Nanobody substitutions against the Transposase-like protein from Actinomycetes, one mutant at a time

The target is Transposase-like protein from Actinomycetes, and the binder is a nanobody.

Target sequence: MPVPVTAPPPPGCLWIEQAAERLGIKPGTLHKWRQKRRGPASFKHAGRVTYREIALERYLAECEAADSHSNPALNPLLRAPEPHIRRSRAA

Starting nanobody sequence: QVQLQESGGGLVQPGGSLRLSCAASGDISSILASGWYRQSPGKQRELVATIYRSGSTYHVYSVKGRFTISRENAKNAWYLQMNSLKPEDTGVYYCHAIPSLSSISWGQGTQVTVSS

Backbone model:
């Protein structure tokens, strides 16, 4: 039986709608990220997409770290900048 | 490996305050974020607050305005200032750390009891 729309998520988890709210994005955006294998780790529980709260925490921590270390291309919420040409030639 | 030790729990009356502390040791250079979860009797463990390496914070709605997470980089410690405590805040509070390349590290928990 599918889980009713109003049912609470499993312990320590959020349904995709709650996860999207936690991330400050729309659920449709989070669905697209999942389809592209981007964003926080997710799984299905009884036919509904679910996120562990700690996975959301890790995802956000990694995004902040990547942005803090000057590589916005690793942050899925930001448009990736073009690579520096100097490093391209040296590689 | 990060080792975490909580302190500061105890018994307090409704409306009271407590300050929890978490001290980190070991490979602390990999920590990207840290914070607190709690587990109330008969309920699921839930996030309370997180502080990220940048200093940005997140507080769950039920504690926003009453609890404040902070960090003291010189001591590799973070704190949860809990004001206006309510009986529903009763539970075991666990600090946690999110390293860049390994499993989440958890403390052993400290009991907070809010009772008249």
């Amino acid at each position: 039986m599918p889980v009713p729309v109003t049912a609470p998520p499993p312990p320590g988890c959020l349904w995709i709608e709650q996860a999207a709210e936690r991330l400050g994005i729309k659920p449709g955006t989070l669905h697209k990220w999942r389809q592209k294998r981007r964003g926080p780790a997710s799984f299905k529980h009884a036919g509904r997409v679910t996120y562990r709260e700690i996975a959301l925490e890790r995802y956000l921590a990694e995004c902040e770290a990547a942005d803090s270390h000057s590589n916005p291309a690793l942050n899925p919420l930001l448009r990736a900048p073009e690579p520096h040409i100097r490093r391209s030639r040296a590689a | 490996q990060v080792q975490l030790q909580e302190s500061g729990g105890g018994l307090v009356q409704p409306g009271g305050s407590l300050r929890l502390s978490c001290a980190a040791s070991g490979d602390i250079s990999s920590i990207l974020a840290s914070g607190w979860y709690r587990q109330s009797p008969g309920k699921q463990r839930e996030l309370v607050a997180t502080i990220y390496r940048s200093g940005s914070t997140y507080h769950v709605y039920s504690v926003k305005g009453r609890f404040t997470i902070s960090r003291e980089n010189a001591k590799n410690a973070w704190y949860l200032q809990m004001n206006s405590l309510k009986p529903e805040d009763t539970g075991v509070y666990y600090c946690h750390a999110i390293p860049s390349l390994s499993s989440i590290s958890w403390g052993q928990g400290t009991q907070v009891t809010v009772s008249s």

Every structure and every change in binding described here comes from a computational model's prediction, not from an experiment. Residues are numbered sequentially along each chain as shown.

The first mutant is Thr50Met/Ser103Asp, made on the starting design. Thr50 is in CDR2, where it hydrogen-bonds to the target's Glu57 and packs against it. Ser103 is in CDR3 and only grazes the target's Arg58. This mutant is predicted to bind worse than the starting design, which stays the reference. Neither new side chain is placed with confidence. A likely reason is that methionine's side chain cannot hydrogen-bond to Glu57 as threonine's can, though the pair was changed together and the aspartate may share the blame.

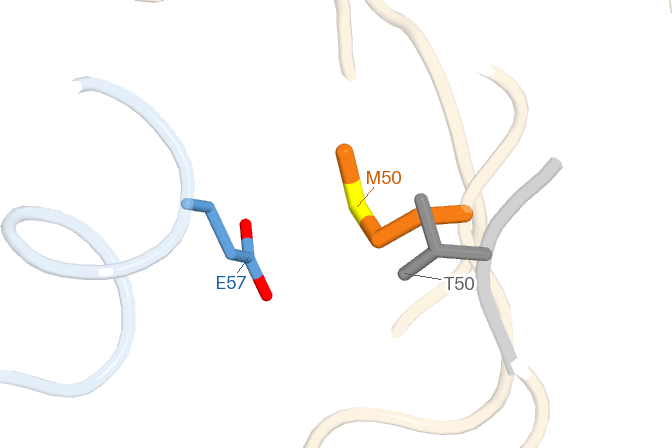
Close-up of Thr50Met, with the old side chain in gray, the new one in orange and the target's Glu57 in blue. Each close-up shows one of several predicted models, with close polar atoms joined by dashes; the text counts only contacts that most of the models share.

Next comes Ser54Tyr/Thr57Leu, again on the starting design. Both residues are in CDR2. Ser54 hydrogen-bonds to the target's Glu64, while Thr57 has no lasting contact with the target. The double mutant is a better predicted binder and becomes the reference. Tyr54 now lies against Glu64, Ala65, Ser70, Asn71 and Pro72 of the target, and its backbone hydrogen-bonds to Glu64. The backbones of the binder's Arg53 and Gly55 also bond to Glu64, and the side chain of Gln44 bonds to the backbone of the target's Pro9. In exchange, Leu32 in CDR1 gives up its packing on Ala61, Glu62 and Ala65. The gain probably reflects the broad aromatic surface of tyrosine. Leu57 still touches nothing steadily, so its share is unclear.

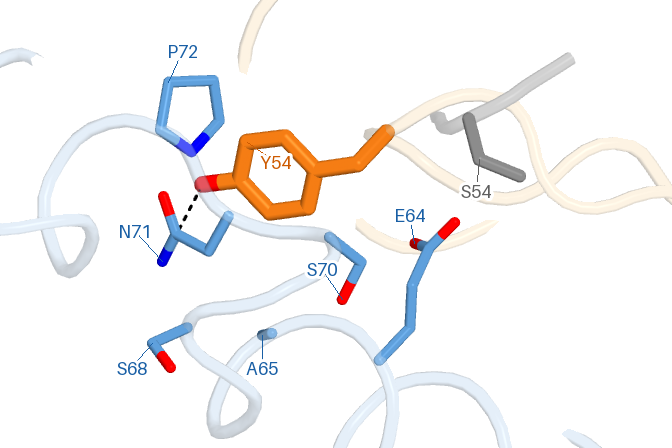
Close-up of Ser54Tyr, with the target's Glu64, Ala65, Ser68, Ser70, Asn71 and Pro72.

On this new reference, the next mutant is Tyr54Asp/Leu101Val. Tyr54 has the wide set of contacts just described. Leu101, in CDR3, packs against the target's Glu62 and makes a backbone hydrogen bond to Arg58. The mutant scores below the reference, which is kept. The model has no confident position for either new side chain. Aspartate is small and negatively charged, so it probably loses the aromatic packing and sits poorly beside Glu64. The valine's effect can't be separated from this.

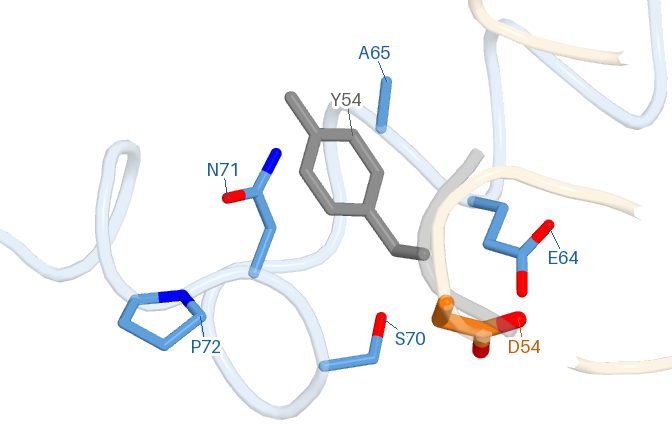
Close-up of Tyr54Asp, with the target's Glu64, Ala65, Ser70, Asn71 and Pro72.

Tyr52Asp/Ser102Ala moves to a neighboring CDR2 tyrosine. Tyr52 packs on Leu60 and Ala61, a nonpolar patch on a target helix. Ser102 in CDR3 makes only slight contact with Arg58. This mutant is predicted to bind far more weakly, and the reference is unchanged. Neither replacement settles into a trustworthy position. A short, charged side chain is a plausible misfit for a nonpolar patch that had been covered by an aromatic ring.

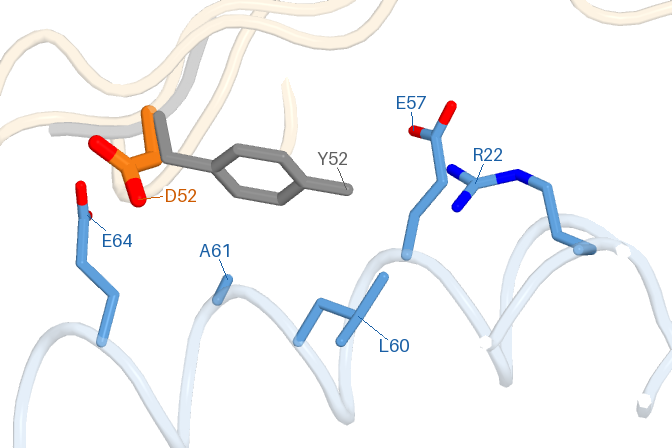
Close-up of Tyr52Asp, with the mutant laid onto the earlier design's pose and the target's Arg22, Glu57, Leu60, Ala61 and Glu64 drawn.

Tyr52Val/Ser102Asn changes the same two positions from the same reference, so the old contacts are those just given. This time the residue entering at 52 is nonpolar. The result is again a far poorer predicted binder, and the reference stands. As before, the model is unsure where the new side chains go. Valine has the right polarity for Leu60 and Ala61 but is much smaller than tyrosine and has no ring, so size and aromaticity seem to matter here as well as the absence of charge.

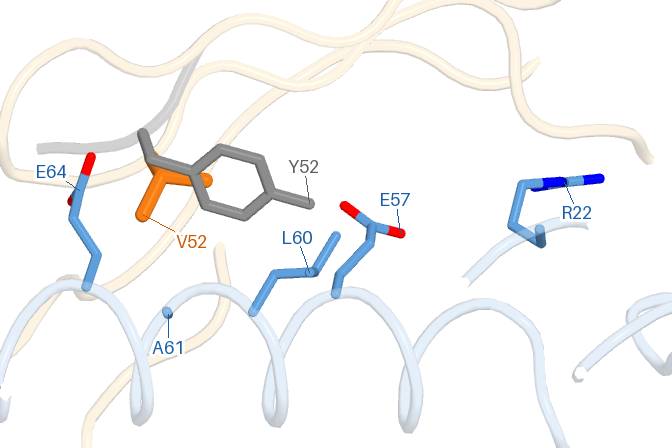
Close-up of Tyr52Val, with the target's Arg22, Glu57, Leu60, Ala61 and Glu64.

Ser103Gln is a single substitution in CDR3. In the reference, the backbone of Ser103 hydrogen-bonds to the target's Arg58. The predicted binding is about the same, so the substitution is not carried forward. Gln103 has only a passing contact with Arg58, while Tyr52 picks up packing on Glu64. One change may offset the other, but the contacts don't settle it.

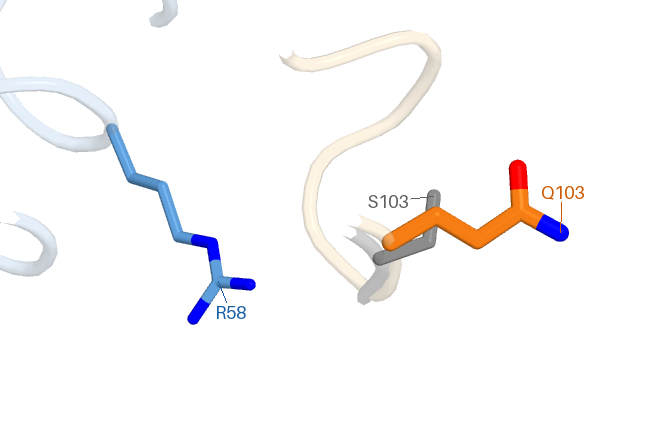
Close-up of Ser103Gln, with the target's Arg58.

Arg53Lys is another single substitution, in CDR2. The backbone of Arg53 hydrogen-bonds to Glu64. The lysine mutant is predicted to bind more tightly than the reference and replaces it. The backbone bond to Glu64 is still there, and no other contact is seen to change. Both side chains are positively charged, which suits a glutamate-rich surface, but that does not explain why lysine comes out ahead of arginine.

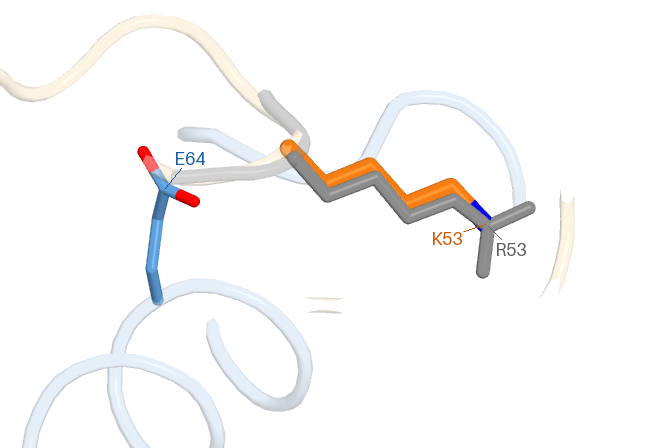
Close-up of Arg53Lys, with the target's Glu64.

Tyr52Phe/Tyr54Trp swaps two aromatic residues for two others. Tyr52 packs on Leu60 and Ala61. Tyr54 packs on Glu64, Ala65, Ser70, Asn71 and Pro72, bonds to Glu64 through its backbone, and in the current reference also hydrogen-bonds to Asn71. Despite the conservative look of the changes, the mutant scores far below the reference, which remains in place. Phe52 keeps the packing on Leu60 and Ala61. Trp54 keeps most of its predecessor's contacts but loses the packing on Ala65 and the hydrogen bond to Asn71. The loss of that bond may be part of the cause, but neither substitution is tested alone.

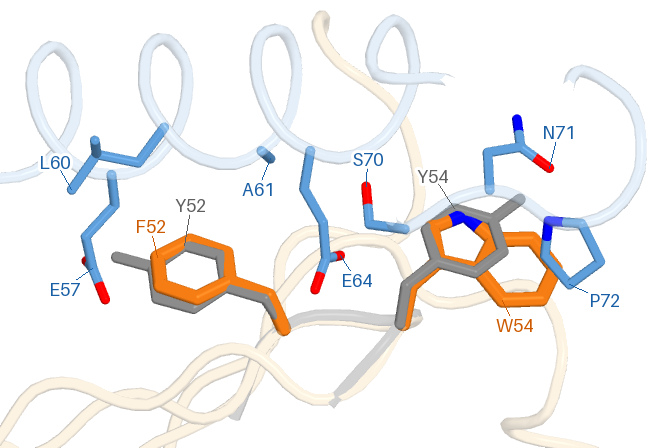
Close-up of Tyr54Trp and Tyr52Phe, with the target's Glu57, Leu60, Ala61, Glu64, Ser70, Asn71 and Pro72.

Ala33Ile/Tyr54Ser pairs a CDR1 substitution with one at 54. Ala33 lightly touches the target's Ala61, and Tyr54 has the contacts listed for the previous mutant. The pair is predicted to bind far worse, so the reference holds. Both new side chains are left without a reliable position. Serine is too small to cover what tyrosine covers, which probably accounts for some of the drop; the bulkier isoleucine may add to it.

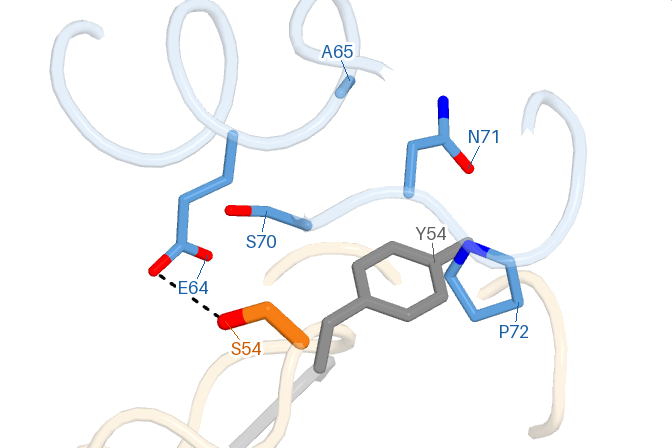
Close-up of Tyr54Ser, with the target's Glu64, Ala65, Ser70, Asn71 and Pro72.

Leu101Gly/Ile104Val makes two CDR3 side chains smaller. In the current reference Leu101 has no steady contact with the target, and Ile104 packs on Ile54. This mutant scores above the reference and takes its place. Val104 still packs on Ile54, Gly101 brushes Arg58, and the framework residue Trp106 now packs on Ile54 too. That extra nonpolar contact may help, though the two substitutions can't be credited separately.

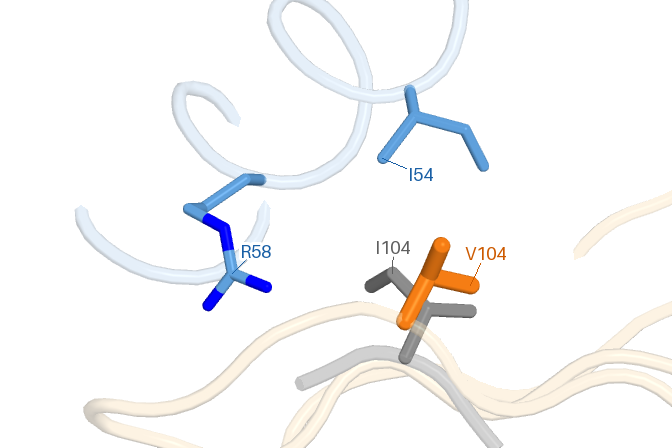
Close-up of Ile104Val, with the target's Ile54 and Arg58.

Tyr54Ile tests position 54 alone. Tyr54 still has its packing, its backbone bond to Glu64 and its hydrogen bond to Asn71. With isoleucine the design is a far poorer predicted binder, and the reference is retained. Ile54 of the binder packs only on Glu64 and Ser70. The backbone bonds from Lys53 and Gly55 to Glu64 disappear, as does Tyr37's packing on Glu53, while Leu32 gains packing on Glu62 and Tyr52 on Glu64. Isoleucine is nonpolar but has neither ring nor hydroxyl, so greasiness alone is probably not enough here.

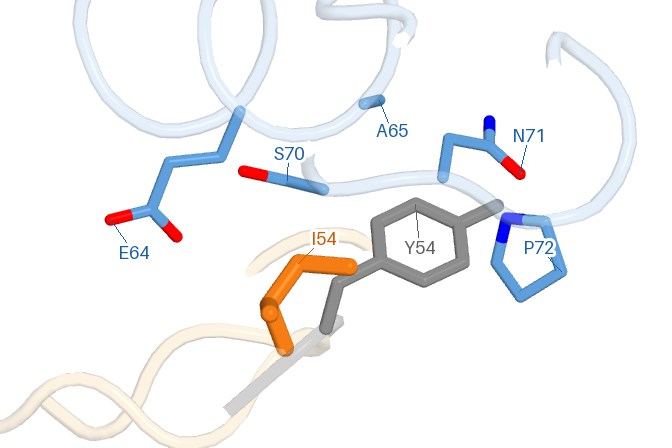
Close-up of Tyr54Ile, with the target's Glu64, Ala65, Ser70, Asn71 and Pro72.

Tyr54Ser/Ser102Thr returns serine to 54 with a different partner. Tyr54's contacts are as before, and the backbone of Ser102 hydrogen-bonds to Arg58. The mutant is predicted to bind more weakly, and the reference does not change. Ser54 hydrogen-bonds to Glu64, and Thr102 keeps the backbone bond to Arg58. Leu32 regains its packing on Ala61, Glu62 and Ala65, but Lys53 and Gly55 lose their backbone bonds to Glu64 and Tyr37 leaves Glu53. Serine's small size probably costs more than its hydrogen bond returns.

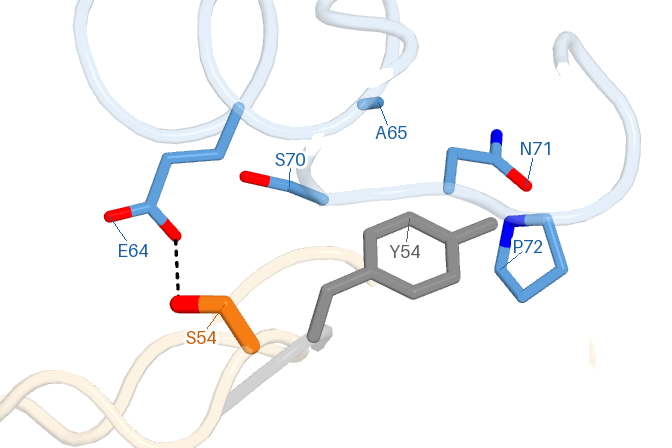
Close-up of Tyr54Ser, with the target's Glu64, Ala65, Ser70, Asn71 and Pro72.

Tyr52Asn/Gly55Ser stays in CDR2. Tyr52 packs on Leu60 and Ala61, and the backbone of Gly55 hydrogen-bonds to Glu64. Predicted binding is far worse, leaving the reference as it was. Asn52 turns to Glu64, bonding to it and packing on it, and Ser55 bonds to Glu64 through its side chain. Thr50 gains packing on Glu57, but Lys53 loses its backbone bond, Tyr37 its packing on Glu57, and Leu47 its packing on Glu53. A likely reason is that polar asparagine gives up the nonpolar patch at Leu60 and Ala61.

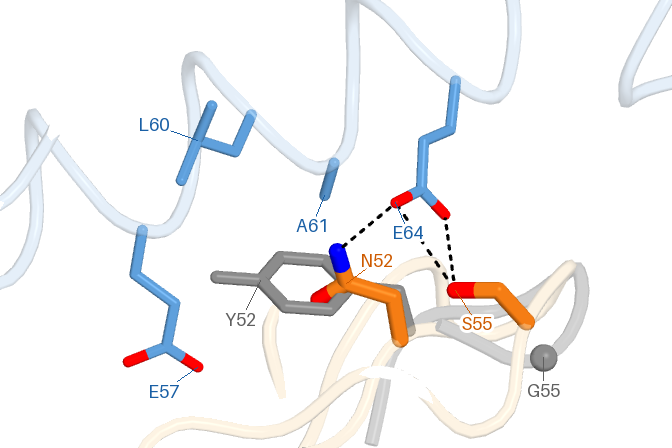
Close-up of Tyr52Asn and Gly55Ser, with the target's Glu57, Leu60, Ala61 and Glu64.

Tyr58Asp/Ser100Met combines a CDR2 and a CDR3 substitution. Tyr58 packs on the target's Arg22, and Ser100 barely reaches Arg58. The mutant is predicted to bind far more weakly than the reference, which is kept. Neither new side chain has a confident position. Aspartate's charge is opposite to that of Arg22, yet this does not appear to make up for the lost aromatic surface. The methionine may also contribute.

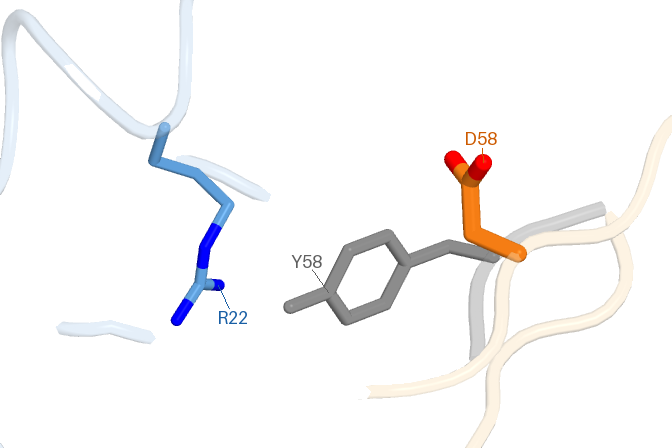
Close-up of Tyr58Asp, with the mutant laid onto the earlier design's pose and the target's Arg22 drawn.

Val104Ala trims CDR3 further. Val104 packs on Ile54. The mutant is predicted to bind about as well as the reference, and the valine stays. Ala104 also packs on Ile54, which suggests that a small nonpolar side chain is sufficient at this spot.

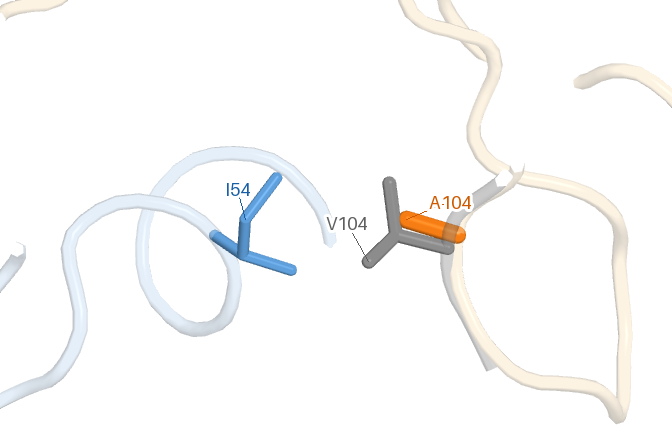
Close-up of Val104Ala, with the target's Ile54.

Lys53Asn/Pro99Leu touches both CDR2 and CDR3. The backbone of Lys53 hydrogen-bonds to Glu64, and the backbone of Pro99 to Arg58. The pair is a far poorer predicted binder, so nothing is carried forward. Asn53 retains the backbone bond to Glu64, but Leu99 has no steady contact, and Ser102 loses its own backbone bond to Arg58. Losing the hold on Arg58 is a plausible cause, although asparagine also removes a positive charge near Glu64.

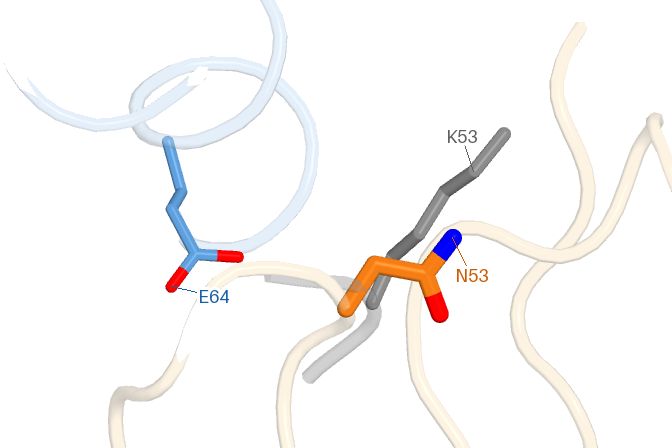
Close-up of Lys53Asn, with the target's Glu64.

Ser102Glu is a single CDR3 substitution. The backbone of Ser102 hydrogen-bonds to Arg58. Predicted binding is essentially unchanged, and the reference stays. Glu102 makes the same backbone bond. Because the backbone makes this contact, the side chain probably matters little.

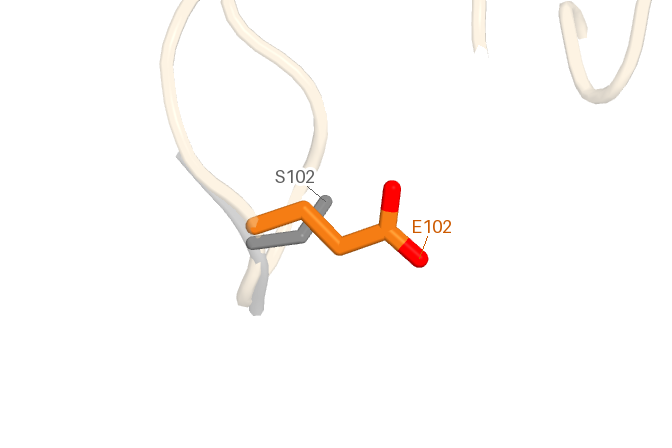
Close-up of Ser102Glu, where no target residue is close enough to be drawn.

Tyr54Ser/Leu57Thr puts the starting residues back at both CDR2 positions. Tyr54 has its full set of contacts, and Leu57 has no steady one. The mutant is predicted to bind worse, and the reference is kept. Ser54 bonds to Glu64 through both backbone and side chain and packs on it, but the contacts with Ala65, Ser70, Asn71 and Pro72 are gone. Leu32 regains packing on Ala61 and Glu62, while Tyr37 loses Glu53 and the backbones of Gly55 and Ser56 lose Glu64. The smaller surface of serine is again the likely reason, with Leu57's role still open.

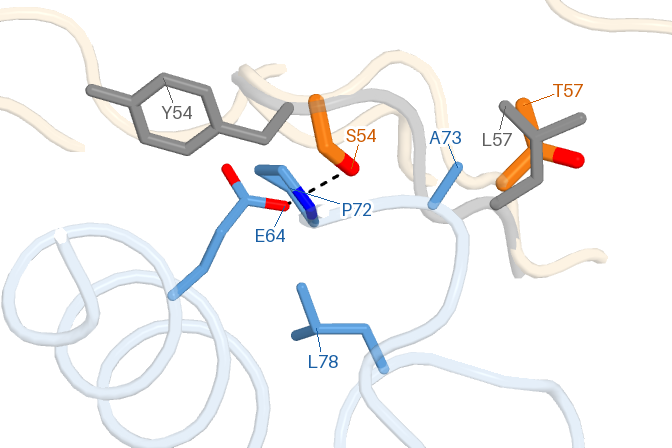
Close-up of Tyr54Ser and Leu57Thr, with the old binder laid onto the new pose and the target's Glu64, Pro72, Ala73 and Leu78 drawn.

The best design overall is therefore the Leu101Gly/Ile104Val mutant, which also carries Ser54Tyr, Thr57Leu and Arg53Lys. It is predicted to bind far better than the starting design, with moderate confidence in its modelled interface.

Final nanobody sequence: QVQLQESGGGLVQPGGSLRLSCAASGDISSILASGWYRQSPGKQRELVATIYKYGSLYHVYSVKGRFTISRENAKNAWYLQMNSLKPEDTGVYYCHAIPSGSSVSWGQGTQVTVSS

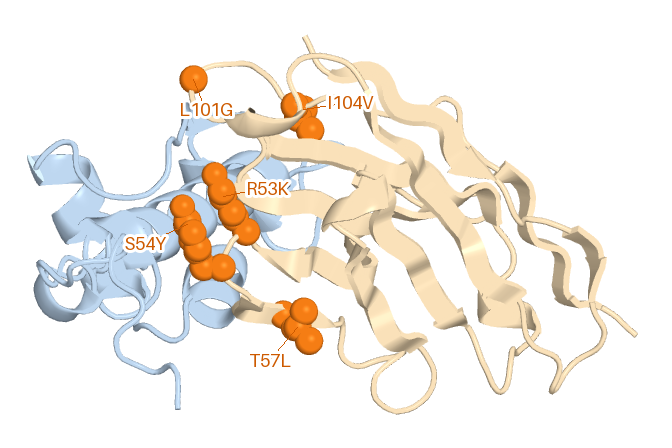
The whole final complex, with the target in pale blue, the binder in pale orange and the side chains that differ from the start shown as orange spheres.

Taken together, the predictions favor a binder that covers this helical, glutamate-rich surface with tyrosines from CDR2. Position 54 has the clearest case: it wants a large aromatic side chain that can also hydrogen-bond, to reach Glu64, Ala65, Asn71 and Pro72. Isoleucine alone fares far worse there, and serine, aspartate and tryptophan all lose ground in combinations. Position 52 also appears to want tyrosine, over Leu60 and Ala61; aspartate, valine, asparagine and phenylalanine all come out far worse, though always alongside another substitution. Tyr58 over Arg22 looks worth keeping, on the evidence of one double mutant.

At position 53, lysine is favored over arginine, for reasons the contacts don't show. Thr50, which can hydrogen-bond to Glu57, seems a better choice than methionine, again from a single pair. In CDR3, position 104 needs only a modest nonpolar side chain against Ile54, and Pro99 is best left alone because its backbone helps hold Arg58. Positions 102 and 103 are more forgiving: glutamate at 102 and glutamine at 103 change little.

What to avoid, on these predictions, is a small or acidic replacement for the CDR2 tyrosines, and trading broad aromatic contact for a single new hydrogen bond to Glu64.